Student: What is the target, and where does the binder sit?

Tutor: It is FliW, a bacterial flagellar assembly factor. The site combines hydrophobic residues from loops, strands and helices, bordered by charged ones. All structures and binding outcomes here are computed predictions, not laboratory measurements.

Student: The target sequence is: MIKVKTTRFGEIDIDEKDVITLPAGIIGFPELKQYVLLDHDQDSPFKWLQALEDGAIAFVLINPLLFKPDYLVEVNEGEVGDLEIENEEDAVVSVIITMPSDPQKMTANLKAPVIFNLKNHKGRQIILNSSEYTTRHNIMEEMRKYTAQPKTGELDATIEQAKEETQEKKTSVGKSKVEKKG

The starting minibinder, 92 residues long, is: GIKEIFKNFLEKTIKELDDVIEEIKREREEAKGDKKKYKKFKKLEKKAKKLKKKFKKHLKNIGKYSPDEAEFLLGESALNFGVVLVLLKIIQ

This is the structural model for those sequences.
Amino acid sequence: MIKVKTTRFGEIDIDEKDVITLPAGIIGFPELKQYVLLDHDQDSPFKWLQALEDGAIAFVLINPLLFKPDYLVEVNEGEVGDLEIENEEDAVVSVIITMPSDPQKMTANLKAPVIFNLKNHKGRQIILNSSEYTTRHNIMEEMRKYTAQPKTGELDATIEQAKEETQEKKTSVGKSKVEKKG
Amino acid sequence: GIKEIFKNFLEKTIKELDDVIEEIKREREEAKGDKKKYKKFKKLEKKAKKLKKKFKKHLKNIGKYSPDEAEFLLGESALNFGVVLVLLKIIQ
Repeated sequence: MIKVKTTRFGEIDIDEKDVITLPAGIIGFPELKQYVLLDHDQDSPFKWLQALEDGAIAFVLINPLLFKPDYLVEVNEGEVGDLEIENEEDAVVSVIITMPSDPQKMTANLKAPVIFNLKNHKGRQIILNSSEYTTRHNIMEEMRKYTAQPKTGELDATIEQAKEETQEKKTSVGKSKVEKKG
Repeated sequence: GIKEIFKNFLEKTIKELDDVIEEIKREREEAKGDKKKYKKFKKLEKKAKKLKKKFKKHLKNIGKYSPDEAEFLLGESALNFGVVLVLLKIIQ
């Protein structure tokens, strides 16, 4: 077990097998390369990507398919080759969100997803070439697009599948429980 | 402050969740002849009730949250509520 002192969660105990390495770090924080995914509530759509090397730094992640079912990550080998992904099913795609005080202004960075390899616990933030995605994509506006359009069964199935995949992959990657020491 | 905003959100959405849960119950009963649709509404009903329980717990504990915790939980709660509404619309 590794003890990490964090600003947001206090002191937490991390199983060494749950450590995720991002060799290139996160944009703005290239020096922070070791992380853990934290989730104190198994029903939460959010996960924290907590830096181990700086307890003050953590990012909020979400599966983008929960609010944008047509989100697509197209990458070449040079962009993700160091992740050594052999099968598409071993990759987890997440996006960093910004949570301001007004939840109607919550945004997701769809331009720069964070991709994880479940087998080797490596991750990488990449920048997509598509002009369709921005770094400040409004989450609530995306959700409203689906509540306003005529219904098809395909969209419902896609959202349910994304939620099941997020839950299943979270379990497969291994998750340290957050314990507050007061 | 942010805790007052979160409190107001919780109080409003707990009431809205009551209406949403009743709508889901009606849709589930109307879908008895459609096995897939009935199961989807049943799952959504359970999710909405669980979310309401979680919101009531937040409301009880709001005095103990820091401003940063309240801000995060407000965003999380708003997203979860939105997901319930999207799923309801899609299944209908």

What happens with Ile90→Pro, in the binder's third helix? The isoleucine only grazes target Ile159.

Tutor: That design comes out behind in the prediction, so the start remains the running best. It cannot be placed reliably on the target. Proline lacks a backbone amide hydrogen and may disturb the end of the helix.

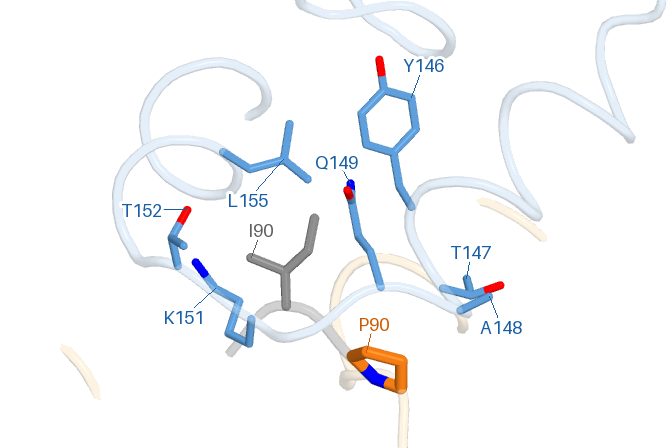
Ile90→Pro is overlaid on the earlier pose near target Tyr146, Thr147 and Lys151, with the old side chain gray, the new one orange and target residues blue. Throughout, dashed lines are the polar contacts of just the one model drawn; some don't hold up in repeat predictions, and the text doesn't count them.

Student: What about Lys43→His in the second helix with Glu69→Asp in the third? Neither original residue steadily touches the target.

Tutor: The prediction is level, and neither is kept. Asp69 forms a salt bridge with target Arg8, and binder Gln92 meets target Lys151, but extra contacts need not bring a net gain.

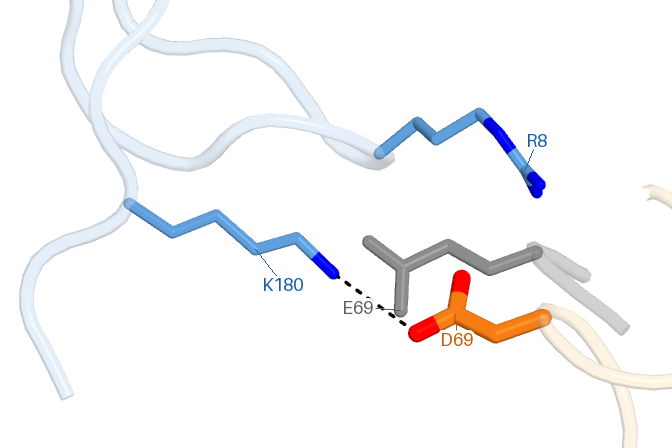
Glu69→Asp is shown with target Arg8 and Lys180.

Student: And Lys54→Asn with Ala78→Ile? The second-helix lysine forms a salt bridge with target Asp41, and the third-helix alanine rests against target Pro103.

Tutor: This pair comes out behind and is dropped. With no dependable pose, either the lost charge pairing or crowding at Pro103 could be responsible.

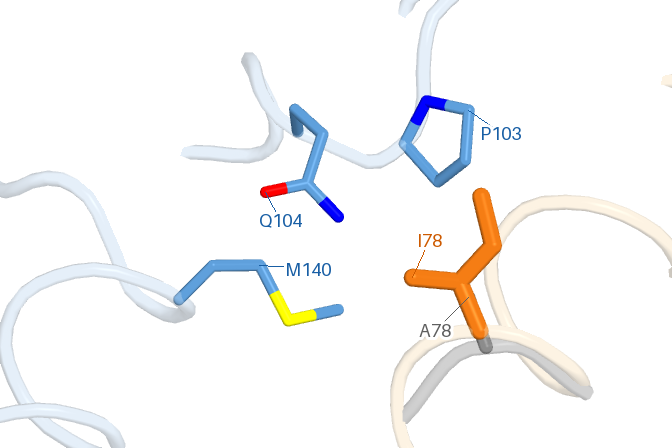
Ala78→Ile is overlaid on the earlier pose beside target Pro103, Gln104 and Met140.

Student: Also in the third helix, how do Val83→Leu and Lys89→Arg fare? The valine contacts target Met143, while the lysine brushes target Thr147.

Tutor: They come out ahead, giving a new running best. Leu83 still contacts Met143, while Arg89 lies against Thr147 and hydrogen-bonds to the target backbone at Thr147 and Gln149. Binder Leu87 also reaches target Lys163. Arginine's several hydrogen-bond donors may help, though the two replacements cannot be judged separately.

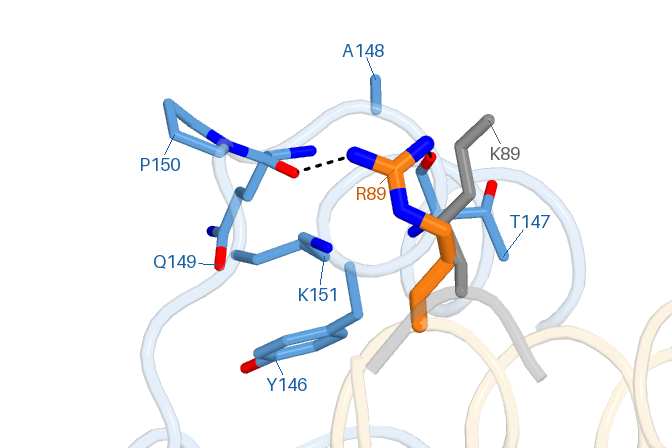
Lys89→Arg is shown with the target stretch from Tyr146 to Lys151.

Student: Leu87 now leans on target Lys163. What does Leu87→Glu do?

Tutor: It moves the design ahead in the prediction and is kept. Glu87 retains that contact and adds a salt bridge to the lysine, while binder Leu83 picks up target Pro45. A carboxylate probably suits this positive neighbour better than a hydrocarbon does.

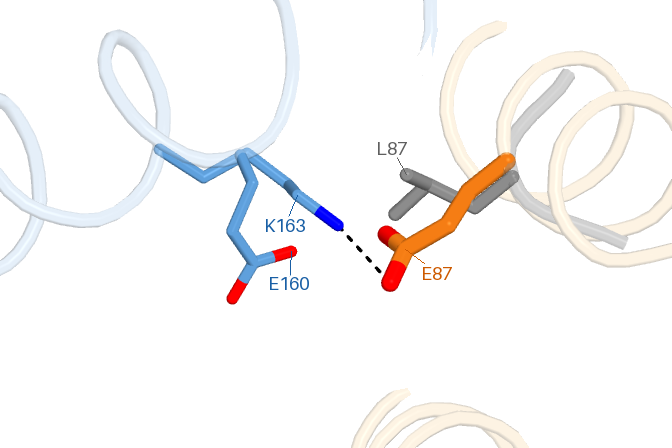
Leu87→Glu appears beside target Glu160 and Lys163.

Student: And Arg89→Ile? In the running best, the arginine rests on target Thr147.

Tutor: That comes out far behind, so arginine stays. Ile89 still touches Thr147, and its backbone hydrogen-bonds to target Lys151. The contacts do not explain so large a drop, but a long, positive side chain may suit this position better than a branched hydrophobic one.

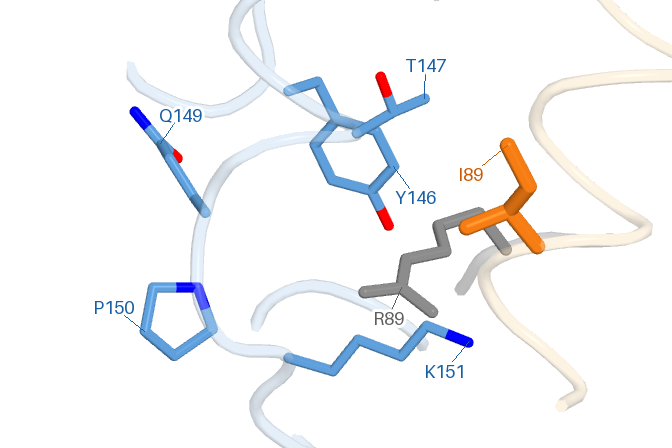
Arg89→Ile is shown near target Thr147, Gln149 and Lys151.

Student: What about Leu74→Phe with Leu79→Tyr, earlier in that helix? Leu74 touches target Pro103, and Leu79 sits among target Pro45, Phe46, Ile62 and Met143.

Tutor: The design falls far behind the running best and is discarded. No reliable pose emerges. An aromatic ring may be too bulky at one or both positions.

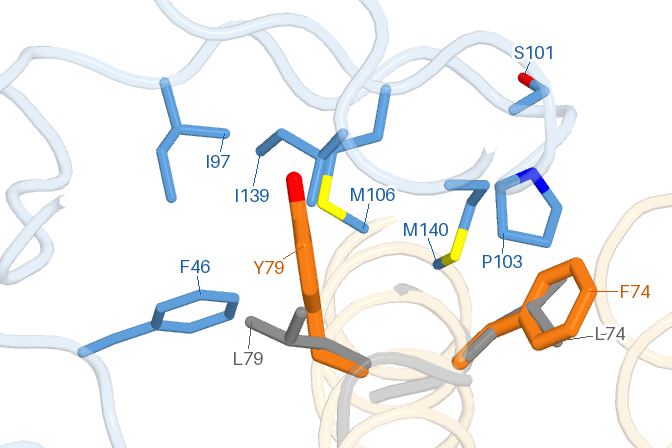
Leu79→Tyr and Leu74→Phe are overlaid on the earlier pose near target Phe46, Pro103 and Met106.

Student: Suppose the same leucines, with the same contacts, undergo Leu74→Met and Leu79→Asp?

Tutor: The prediction again puts the design far behind, and both leucines stay. Its placement is uncertain too. Burying aspartate's charge among hydrophobic residues is a likely cost, though methionine may contribute.

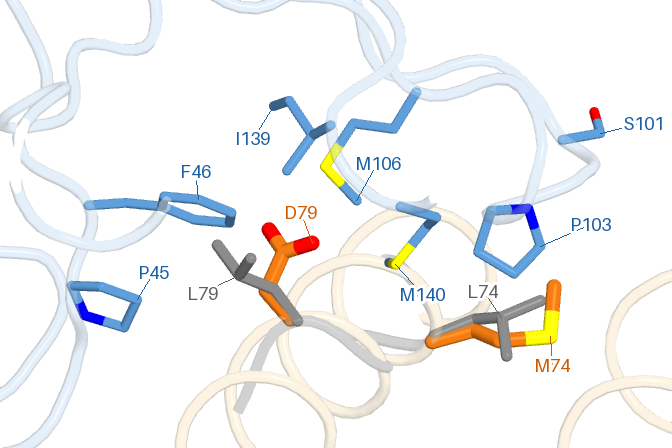
Leu79→Asp and Leu74→Met are overlaid on the earlier pose near target Pro45, Phe46 and Pro103.

Student: How about Phe9→Tyr with Leu79→Val? Phe9, in the first helix, has no steady target contact, and Leu79 occupies that hydrophobic patch.

Tutor: This design comes out far ahead and becomes the running best. Val79 contacts target Pro45, Phe46 and Met106, while Tyr9 just brushes target Pro103. Binder Val86 gains target Ile159, and binder Arg89 gains target Lys151. Meanwhile, binder Lys50 loses its packing against target Asp43, and binder Glu71 its hydrogen bonds to target Ser101. A smaller hydrophobic residue at 79 may let the helix settle better, but Tyr9 could share the credit.

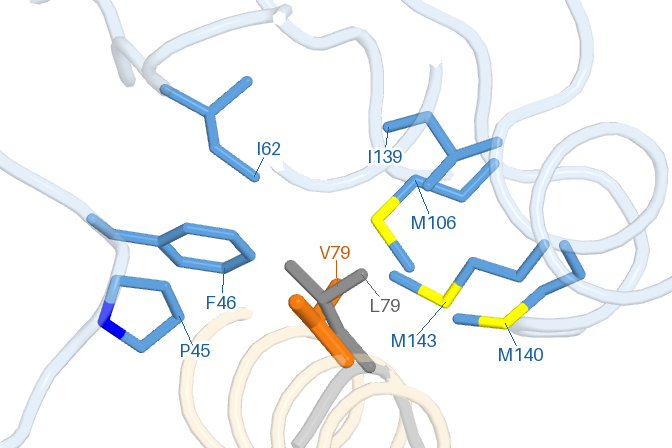
Leu79→Val is shown among target Pro45, Phe46, Ile62, Met106 and Met143.

Student: What of Arg89→Tyr? The arginine now touches target Thr147 and Lys151, hydrogen-bonds to the backbone of Thr147 and Gln149, and bonds to Lys151 through its own backbone.

Tutor: Tyrosine comes out behind and is not kept. It makes the same contacts and removes a positive charge near Lys151, so the contacts leave the preference for arginine unexplained.

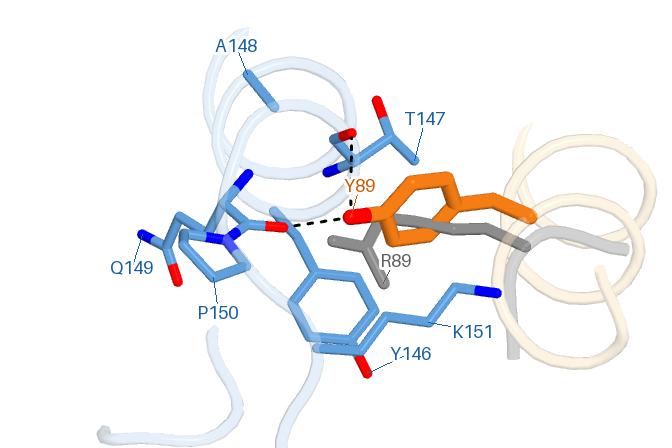
Arg89→Tyr appears with target Thr147, Gln149 and Lys151.

Student: And Gly75→Met with Ile90→Met, both in the third helix? The glycine skims target Phe46, Met99 and Met106. The isoleucine contacts target Asp156 and Ile159, with a backbone hydrogen bond to Lys151.

Tutor: They come out about even with the running best, which stands. Met75 fits against the glycine's three neighbours plus target Pro100, Ser101 and Pro103. Met90 adds target Tyr146 and Glu160. Binder Glu76 gains packing with target Ser44, while binder Asn80 leaves target Pro45. The cost of ordering two flexible side chains may offset the added contact.

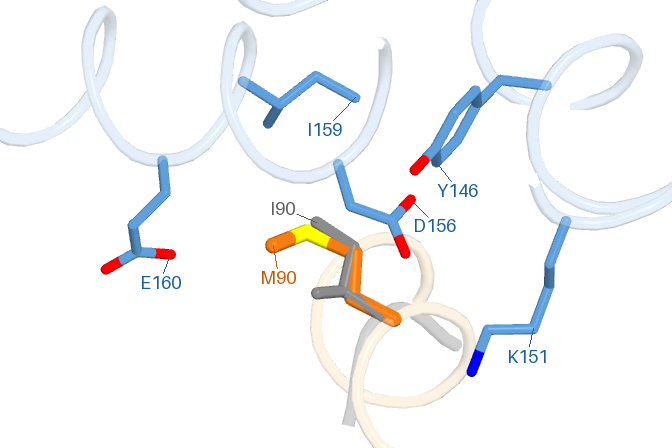
Ile90→Met is shown with target Tyr146, Lys151, Asp156, Ile159 and Glu160.

Student: Early in the third helix, Glu71 lies against target Met99. What does Glu71→Leu give?

Tutor: A design that comes out ahead, and the new running best. Leu71 only lightly touches target Met99, Pro100 and Ser101, so tighter packing is an unlikely reason. Removing a charge beside this largely nonpolar loop may help.

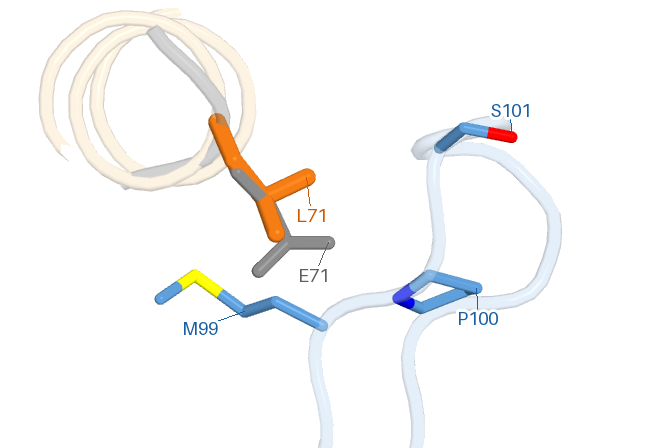
Glu71→Leu appears beside target Met99, Pro100 and Ser101.

Student: What about Glu87→Pro? The glutamate pairs with target Lys163 and sits near the like-charged target Glu160.

Tutor: It lands far behind in the prediction, so glutamate stays. Pro87 makes no steady contact, binder Val86 loses target Tyr146 and Ile159, and binder Glu76 loses a hydrogen bond to target His40. Besides removing the salt bridge, proline probably distorts the helix.

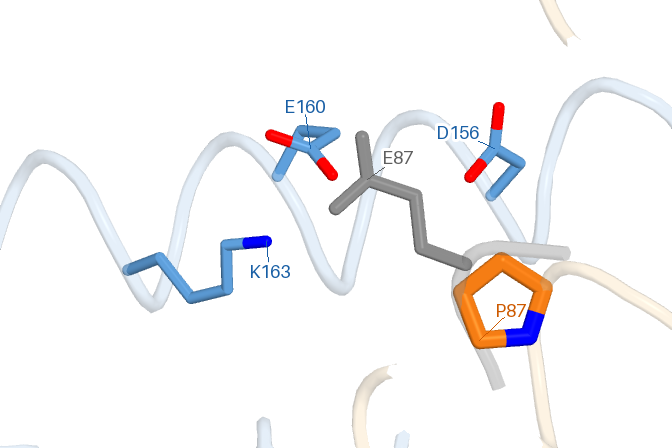
Glu87→Pro is shown with target Asp156, Glu160 and Lys163.

Student: And Val84→Ile, at a third-helix position without steady target contact?

Tutor: The result is essentially unchanged, and valine stays. Ile84 finds no partner either, which may explain the tolerance. Binder Val86 loses target Thr147, while binder Arg89 no longer has its charge close to target Lys151.

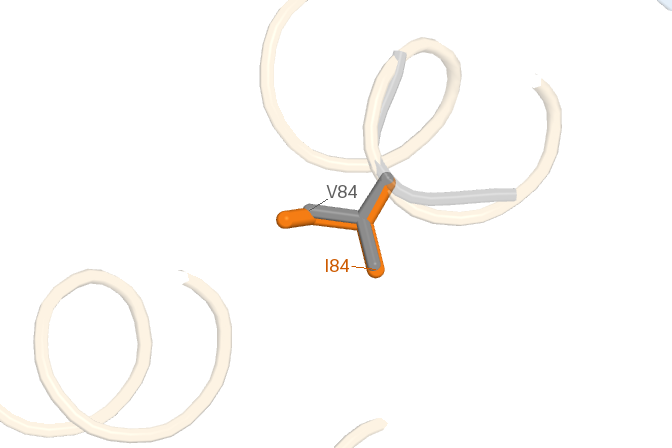
Val84→Ile is shown with no target residue close enough to draw.

Student: How does Val86→Ile do? The valine nestles against target Met143, Tyr146, Thr147 and Ile159.

Tutor: It comes out level and is not carried forward. Ile86 keeps those partners, although binder Ala78 loses target Pro103. There seems to be room for the extra carbon but little to gain from it.

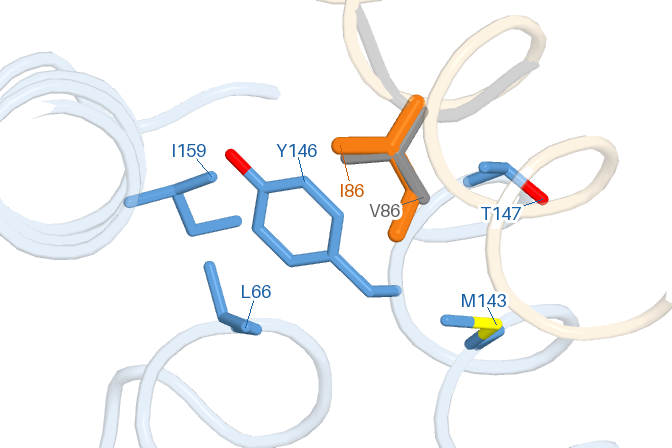
Val86→Ile appears among target Leu66, Met143, Tyr146, Thr147 and Ile159.

Student: Which design is best overall?

Tutor: The one carrying Phe9→Tyr, Glu71→Leu, Leu79→Val, Val83→Leu, Leu87→Glu and Lys89→Arg. It comes out far ahead of the start, with a confidently predicted interface.

Its sequence is: GIKEIFKNYLEKTIKELDDVIEEIKREREEAKGDKKKYKKFKKLEKKAKKLKKKFKKHLKNIGKYSPDEALFLLGESAVNFGLVLVELRIIQ

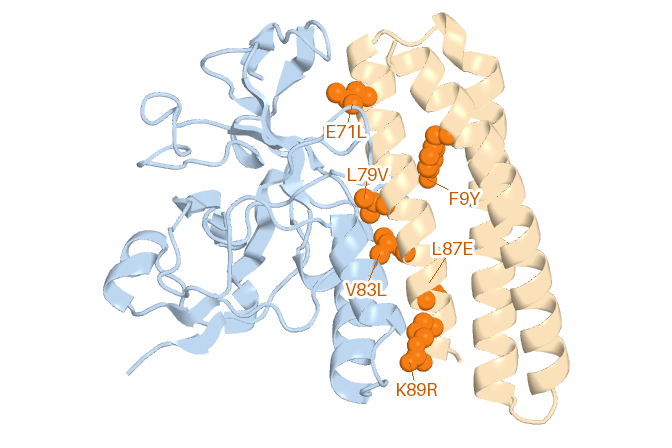
The whole final complex shows the target in pale blue, the binder in pale orange and the side chains that differ from the start as orange spheres.

Student: So what does this target want from a binder?

Tutor: The predictions favor an unbroken third helix with a hydrophobic face. Binder Phe72, never varied, sits against target Phe46, Trp48, Val60 and Met99, while binder Leu74 and Ala78 meet target Pro103. A compact Val79 fits by target Pro45 and Phe46, and binder Leu83, Val86 and Ile90 cover the surface around target Met143 and Ile159.

Around that face, the predictions favor leucine over glutamate at 71, glutamate at 87 for target Lys163, and arginine at 89 for the target backbone at Thr147 and Gln149. Binder Glu76 hydrogen-bonds to target His40 and Ser44, and binder Lys50 and Lys54 pair with target Asp43 and Asp41. The predictions disfavor proline at 87 or 90 and isoleucine or tyrosine at 89. On the evidence of paired replacements only, they also caution against extra bulk at 74, 78 or 79 and a negative charge at 79.